Biochemist: How does a small helical protein grip a site that mixes positive charges, exposed backbone and greasy side chains? That is the problem posed by this pyridoxamine 5'-phosphate oxidase N-terminal domain-containing protein from an Actinomycetota bacterium.

The target: MNLLDFASKEYVILTTYKRDGTPIPTVVWIAQHENYLVVTTSNNAGKVKRIRNNSEVTLCETNRSGTERLTEEFVAQGYEVLDEKEKLSGVSAIRSKYGAVGKAMTQGPMDNRSILKITELTE

The starting binder, 71 residues long: GLLSVREISRRMAILYRNFGVSDEEAEEIVREVEEELAEEDYSEEDPGDREDFVRMLFLDAMDDAARRKAQ

In silico complex, binder last:
Amino acid sequence: MNLLDFASKEYVILTTYKRDGTPIPTVVWIAQHENYLVVTTSNNAGKVKRIRNNSEVTLCETNRSGTERLTEEFVAQGYEVLDEKEKLSGVSAIRSKYGAVGKAMTQGPMDNRSILKITELTE
Amino acid sequence: GLLSVREISRRMAILYRNFGVSDEEAEEIVREVEEELAEEDYSEEDPGDREDFVRMLFLDAMDDAARRKAQ
Repeated sequence: MNLLDFASKEYVILTTYKRDGTPIPTVVWIAQHENYLVVTTSNNAGKVKRIRNNSEVTLCETNRSGTERLTEEFVAQGYEVLDEKEKLSGVSAIRSKYGAVGKAMTQGPMDNRSILKITELTE
Repeated sequence: GLLSVREISRRMAILYRNFGVSDEEAEEIVREVEEELAEEDYSEEDPGDREDFVRMLFLDAMDDAARRKAQ
């Protein structure tokens, strides 16, 4: 399984880690932009804070409620997108994949939304 | 603190109305989301993470309801 295989998954568990290594799973929508994946989230979400401290993440396909593990875990890296044009591109990718619900999720001031960039793990 | 499911629903109401969901249907969806969250231990969960998840559950449920009515 490759990173971009997750681009077609409706729901993904994005696991981020506390400083002490505790895994914190959250269910996210995910989309492809260029050769990486993007996740939309509130700018004050714990996953954003955790990624700033530790960029290692794991991906696993799930159902809507996050109660089923449908794939093996895939280790990757996550980064907060800071460039405003890149954020808007990530929002467009989410809206293109999820349609009306993606548009509703990403409406409002961009200052209240964060886009996470998910890339392959580097050495 | 944590926002209740009902408070999150109120903040999103104008966006959800685009799906053509009645107030009665929205109330039922609030109860369904409350029940789903009660099955999980969210006591140590970050408020922002929880809010994101609740918003996703609401939007999916609203979209499902709208699709059924459009048949």

Structural biologist: The structures and binding changes all come from a computational model, not from measurement. Each round mutates the baseline, the best binder so far.

Biochemist: Is the predicted effect of L15F, D49P and F53Y on affinity positive, negative or null?

Structural biologist: Strongly negative, with no reliable pose. In the baseline, binder L15 grazes the target and F53 rests on target V27 and S65. Binder D49, in helix 3, pairs with target K47 and R50 and hydrogen-bonds to backbone. Proline can do neither, a plausible cause.

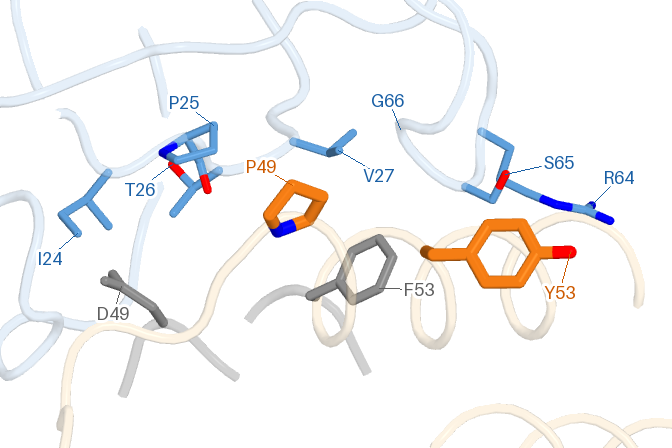
D49P and F53Y overlaid on the earlier pose near target T26, V27 and S65, with old side chains gray, new ones orange and target residues blue. Only one of the repeated predictions is pictured each time, with dashes for its possible hydrogen bonds; the text follows the consensus of the predictions, so the two can differ.

Biochemist: In which direction do E40H, D49L and D60F push predicted binding?

Structural biologist: Far downward, and the complex cannot be placed confidently. Loop position 40 has little contact to lose, but leucine removes D49's charge, and phenylalanine cannot keep D60's hydrogen bond to target Y11. Either loss could matter.

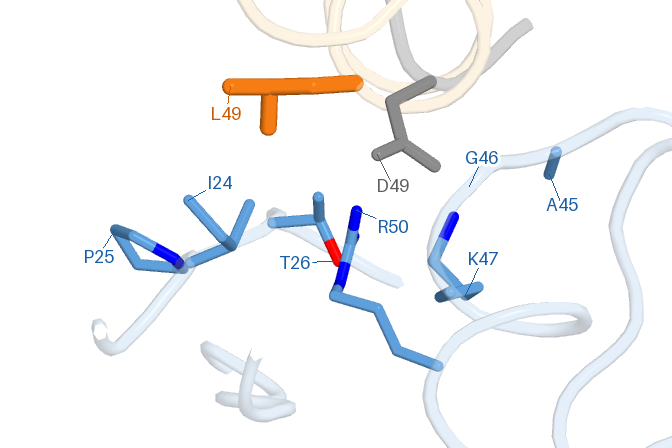
D49L beside target G46, K47 and R50.

Biochemist: Tell me whether M56I, D63Q and D64E improve predicted affinity.

Structural biologist: No, it is about steady, so the baseline stays. In helix 3, I56 keeps methionine's contacts with target Y11, V27 and W29 and adds V28 and M105. Q63 still touches target V101, while E64 loses the salt bridge to target R64. These changes may cancel.

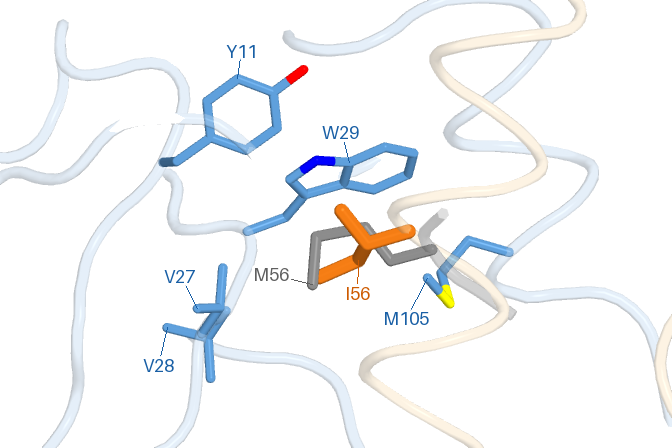
M56I among target Y11, V27, V28, W29 and M105.

Biochemist: What is the predicted effect of L59H and D64E?

Structural biologist: Negative. Binder L59 nestles against target W29, V101, A104 and M105. Histidine loses A104 and probably suits this greasy patch poorly. E64 again gives up its salt bridge, so the blame may be shared.

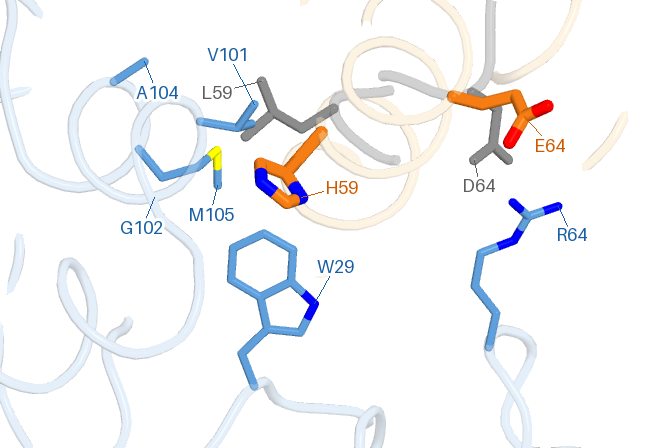
L59H and D64E with target W29, R64, V101, A104 and M105.

Biochemist: Which way do F19A, D46L and M56H move predicted binding?

Structural biologist: Sharply downward, with no trustworthy pose. Alanine removes the helix 1 ring covering target A100, V101 and A104. Leucine removes a loop carboxylate paired with target K49, and histidine brings polarity to M56's hydrophobic seat. Any could contribute.

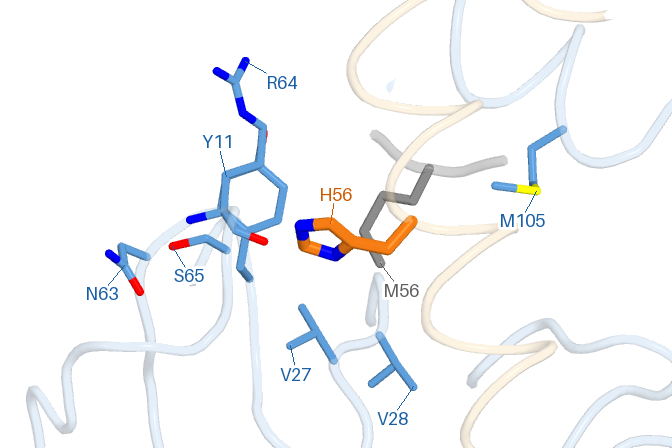
M56H overlaid on the earlier pose near target Y11, V27 and V28.

Biochemist: Do F19L, D49K and D63G improve predicted affinity?

Structural biologist: No, it drops steeply, and no pose is convincing. Lysine puts a positive charge where D49 meets target K47 and R50, suggesting repulsion. Leucine also shrinks binder F19, and glycine may loosen helix 3.

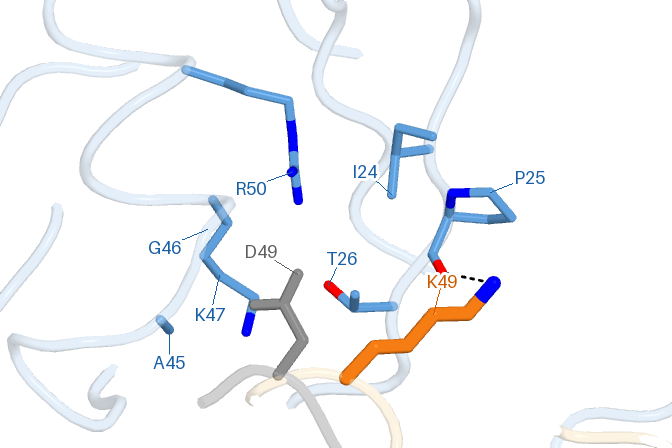
D49K near target K47 and R50.

Biochemist: Are E32D, E36I and D63Q positive, negative or null in the prediction?

Structural biologist: Strongly positive, and all three enter the baseline. In helix 2, position 32 has no steady contact before or after, and I36 rests on target S65 as glutamate does. Q63 stays on target V101. The contacts don't explain the gain, though shedding two negative charges may ease repulsion within this acidic binder.

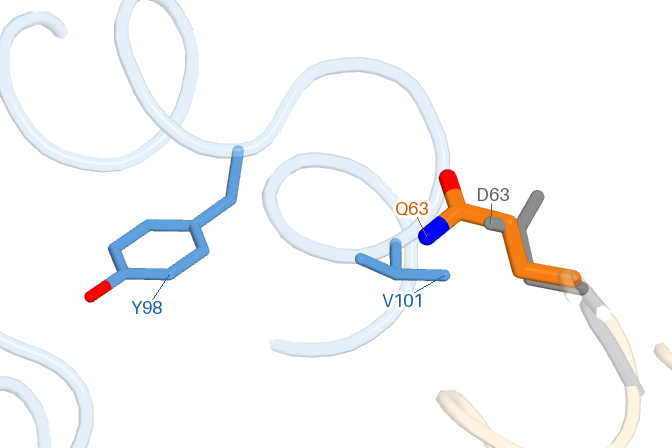
D63Q beside target Y98 and V101.

Biochemist: Where do F19M, G48M and D52A send predicted binding?

Structural biologist: Far downward, leaving the pose uncertain. Binder D52, in helix 3, hydrogen-bonds to target T41 and the S42 backbone and pairs with K47 and R113. Alanine offers none of that. But F19's ring also goes, and methionine adds bulk where G48 skims target A45.

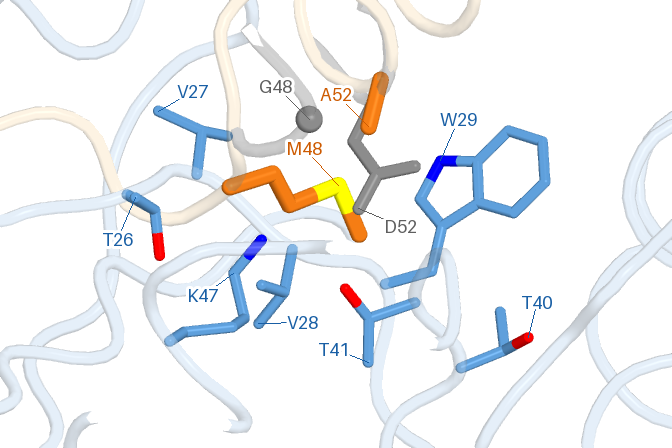
D52A and G48M overlaid on the earlier pose near target T26, T41 and K47.

Biochemist: Tell me whether E40H and D60S improve predicted affinity.

Structural biologist: Yes, it improves, and both join the baseline. Where E40 only brushes the target, histidine hydrogen-bonds to the target's S65 backbone and touches G66. S60 gives up a salt bridge to target R64 but keeps the hydrogen bond to Y11. The new loop contact may help, though neither mutation is isolated.

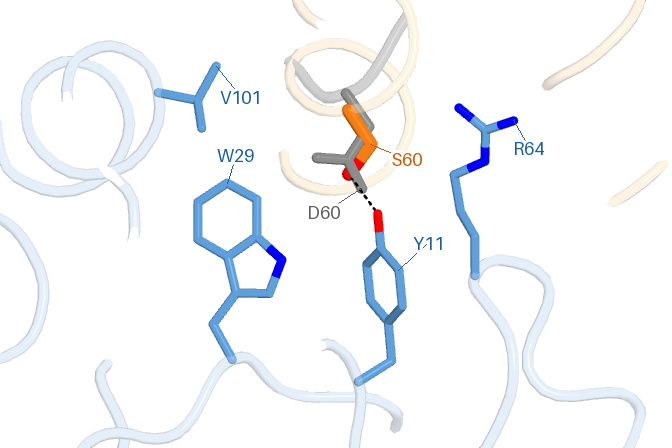
D60S near target Y11, W29 and R64.

Biochemist: What effect is expected from E39R, Y42R and Q63I?

Structural biologist: Negative. Binder positions 39 and 42 make little contact before or after, and I63 keeps target V101. Elsewhere, binder H40 loses target G66 and binder D46 loses a salt bridge to target R50. Two extra arginines may be unwelcome near a basic site.

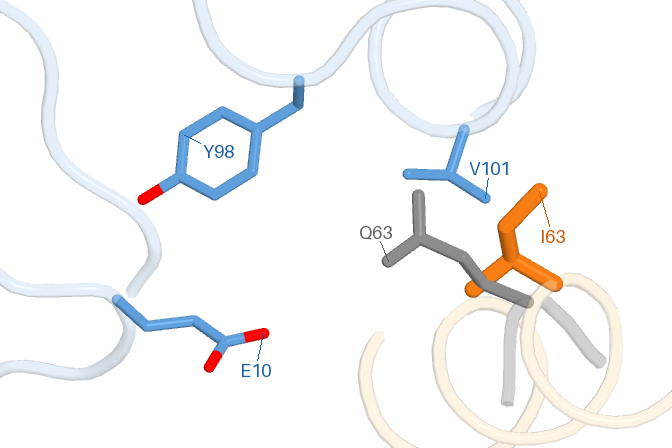
Q63I near target E10, Y98 and V101.

Biochemist: In which direction do A61S, Q63M and D64E push predicted binding?

Structural biologist: Nowhere much, so the baseline stands. In helix 3, S61 gains a hydrogen bond to target R64, M63 keeps target V101, and E64 loses a marginal contact. Binder S60 switches its hydrogen bond from target Y11 to R64. It looks like an even trade.

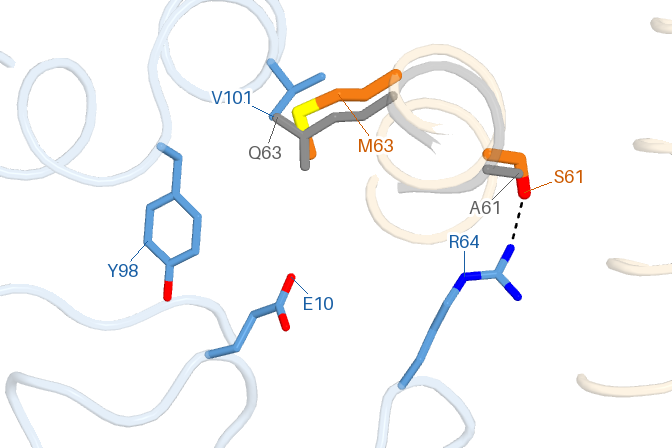
Q63M and A61S with target R64, Y98 and V101.

Biochemist: Do F53Y, R55Q and M56I improve predicted affinity?

Structural biologist: Yes, and all three carry forward. Y53 keeps the ring on target V27 and adds hydrogen bonds to the backbone of target R64 and S65. Q55 loses a backbone hydrogen bond but stays against target M105, and removes a positive charge near target R113. I56 keeps most of methionine's packing. The added hydroxyl and reduced repulsion are both plausible causes.

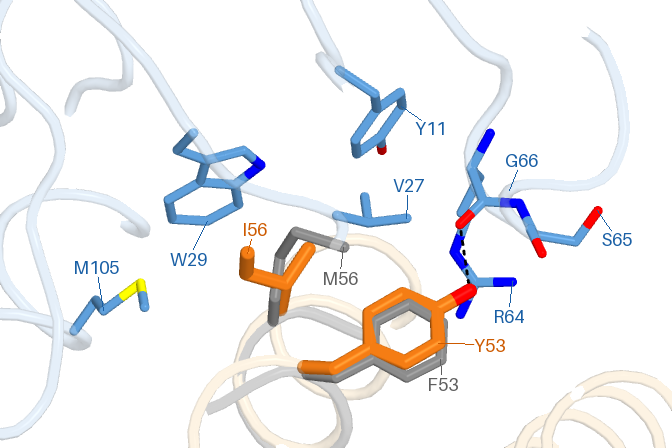
M56I and F53Y among target V27, W29, R64, S65 and M105.

Biochemist: Is the computed effect of D32E and I36E positive, negative or null?

Structural biologist: Strongly negative. Binder D32 now pairs with target R64, and both glutamates do too. Yet I36's packing on target S65 goes, as do hydrogen bonds from binder Y53, L57 and S60 to target R64. The extra salt bridge may pull that arginine out of a better arrangement. This reversal suggests the helix 2 pair matters in the earlier gain.

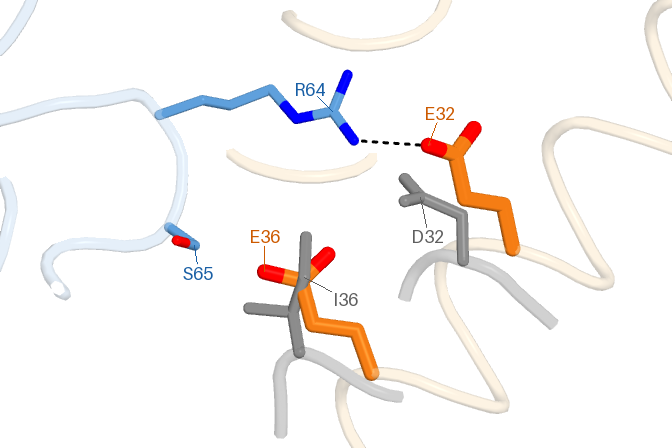
I36E and D32E beside target R64 and S65.

Biochemist: Which way do D49N and D52S push predicted binding?

Structural biologist: Far downward. N49 hydrogen-bonds to target K47, and S52 keeps the bonds to target T41 and S42. But their salt bridges vanish, along with position 49's backbone bonds. Polarity alone apparently cannot replace this pair of charges.

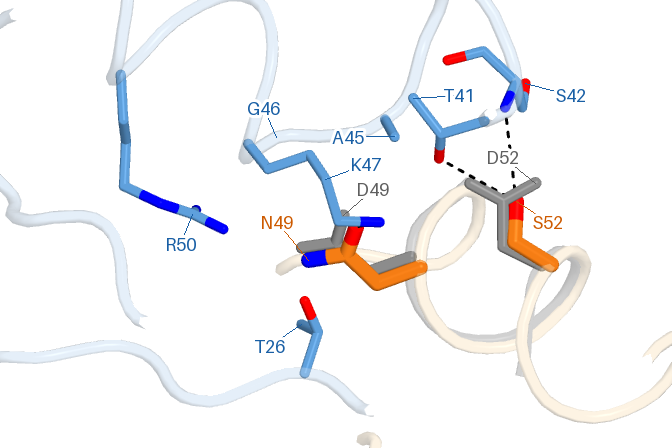
D49N and D52S among target T41, S42, K47 and R50.

Biochemist: Tell me whether I36L, E51L and L57K improve predicted affinity.

Structural biologist: No, it drops heavily. L36 still touches target S65, and position 51 stays clear of the target. K57 keeps contact with target R64 but sets a positive charge beside it, which may be costly. Binder Y53 and S60 also lose their hydrogen bonds to that arginine.

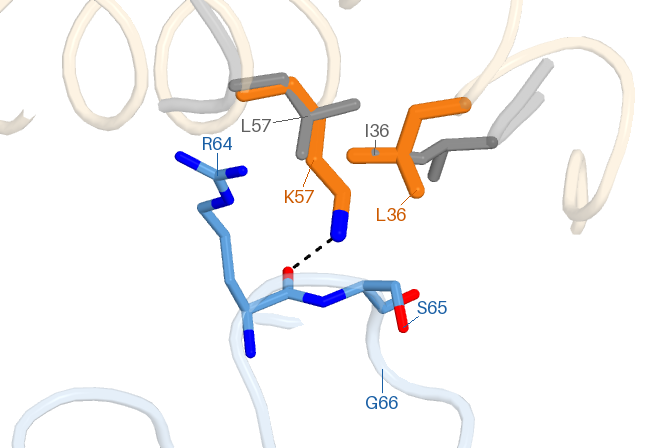
L57K and I36L near target R64, S65 and G66.

Biochemist: What effect is predicted for D46E and Y53D?

Structural biologist: A large negative one. Binder E46 trades a hydrogen bond to the target's G46 backbone for a salt bridge with R50. D53 scarcely reaches target V27 and loses tyrosine's backbone hydrogen bonds. Losing the ring is my main suspect, but the two mutations aren't separated.

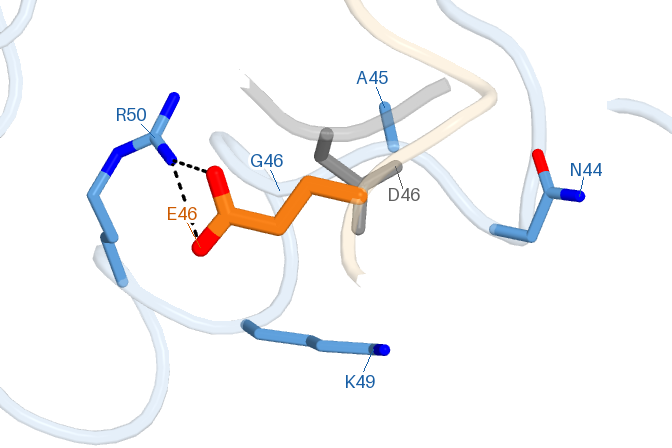
D46E near target G46, K49 and R50.

Biochemist: In which direction do E44R, D52R and L59A push predicted binding?

Structural biologist: Steeply downward, with no dependable pose. Loop residue E44 has no steady contact to lose. Arginine at 52, however, reverses the charge facing target K47, and alanine removes most of L59's hydrophobic bulk. Both probably hurt.

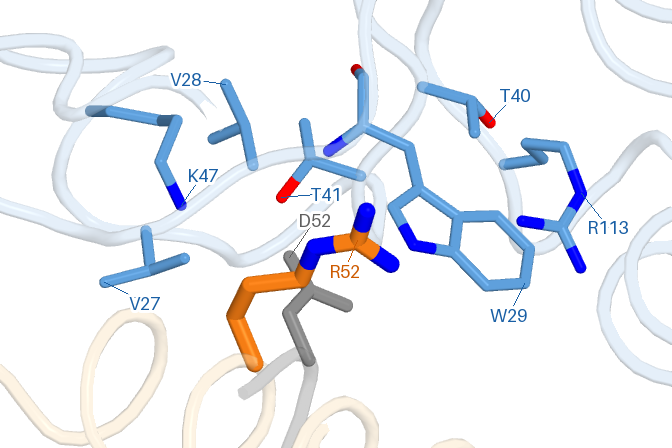
D52R near target T41, K47 and R113.

Biochemist: Which design comes out best?

Structural biologist: The one carrying E32D, E36I, E40H, F53Y, R55Q, M56I, D60S and D63Q. It is predicted to bind far better than the start, with a confidently modelled interface.

Its sequence: GLLSVREISRRMAILYRNFGVSDEEAEEIVRDVEEILAEHDYSEEDPGDREDYVQILFLSAMQDAARRKAQ

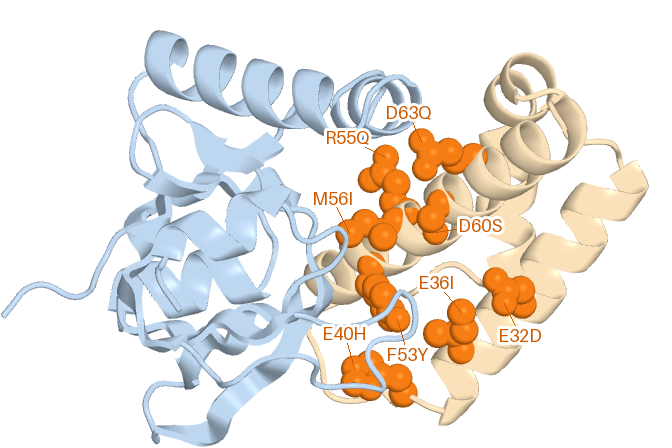
The final complex, with the target pale blue, the binder pale orange and side chains differing from the start as orange spheres.

Biochemist: What does this target want from a binder?

Structural biologist: The predictions favor an interface carried by helix 3, though the mutations come in groups, so individual roles are inferred. Keep aspartates at binder 49 and 52, facing target K47, R50 and T41; every variant replacing either fares far worse. Keep hydrophobic side chains at 56 and 59 against target W29 and M105, with binder F19 covering target A100 and V101.

Along the target's R64 and S65 loop, the predictions favor tyrosine at binder 53, leucine at 57 and serine at 60, supported by D32, I36 and H40. Neutral glutamine suits 55, while 63 seems more tolerant. Avoid positive charges near the target's lysines and arginines, and avoid shrinking the hydrophobic anchors or making them polar. An extra salt bridge is no guarantee of a predicted gain, especially if packing and backbone hydrogen bonds are lost with it.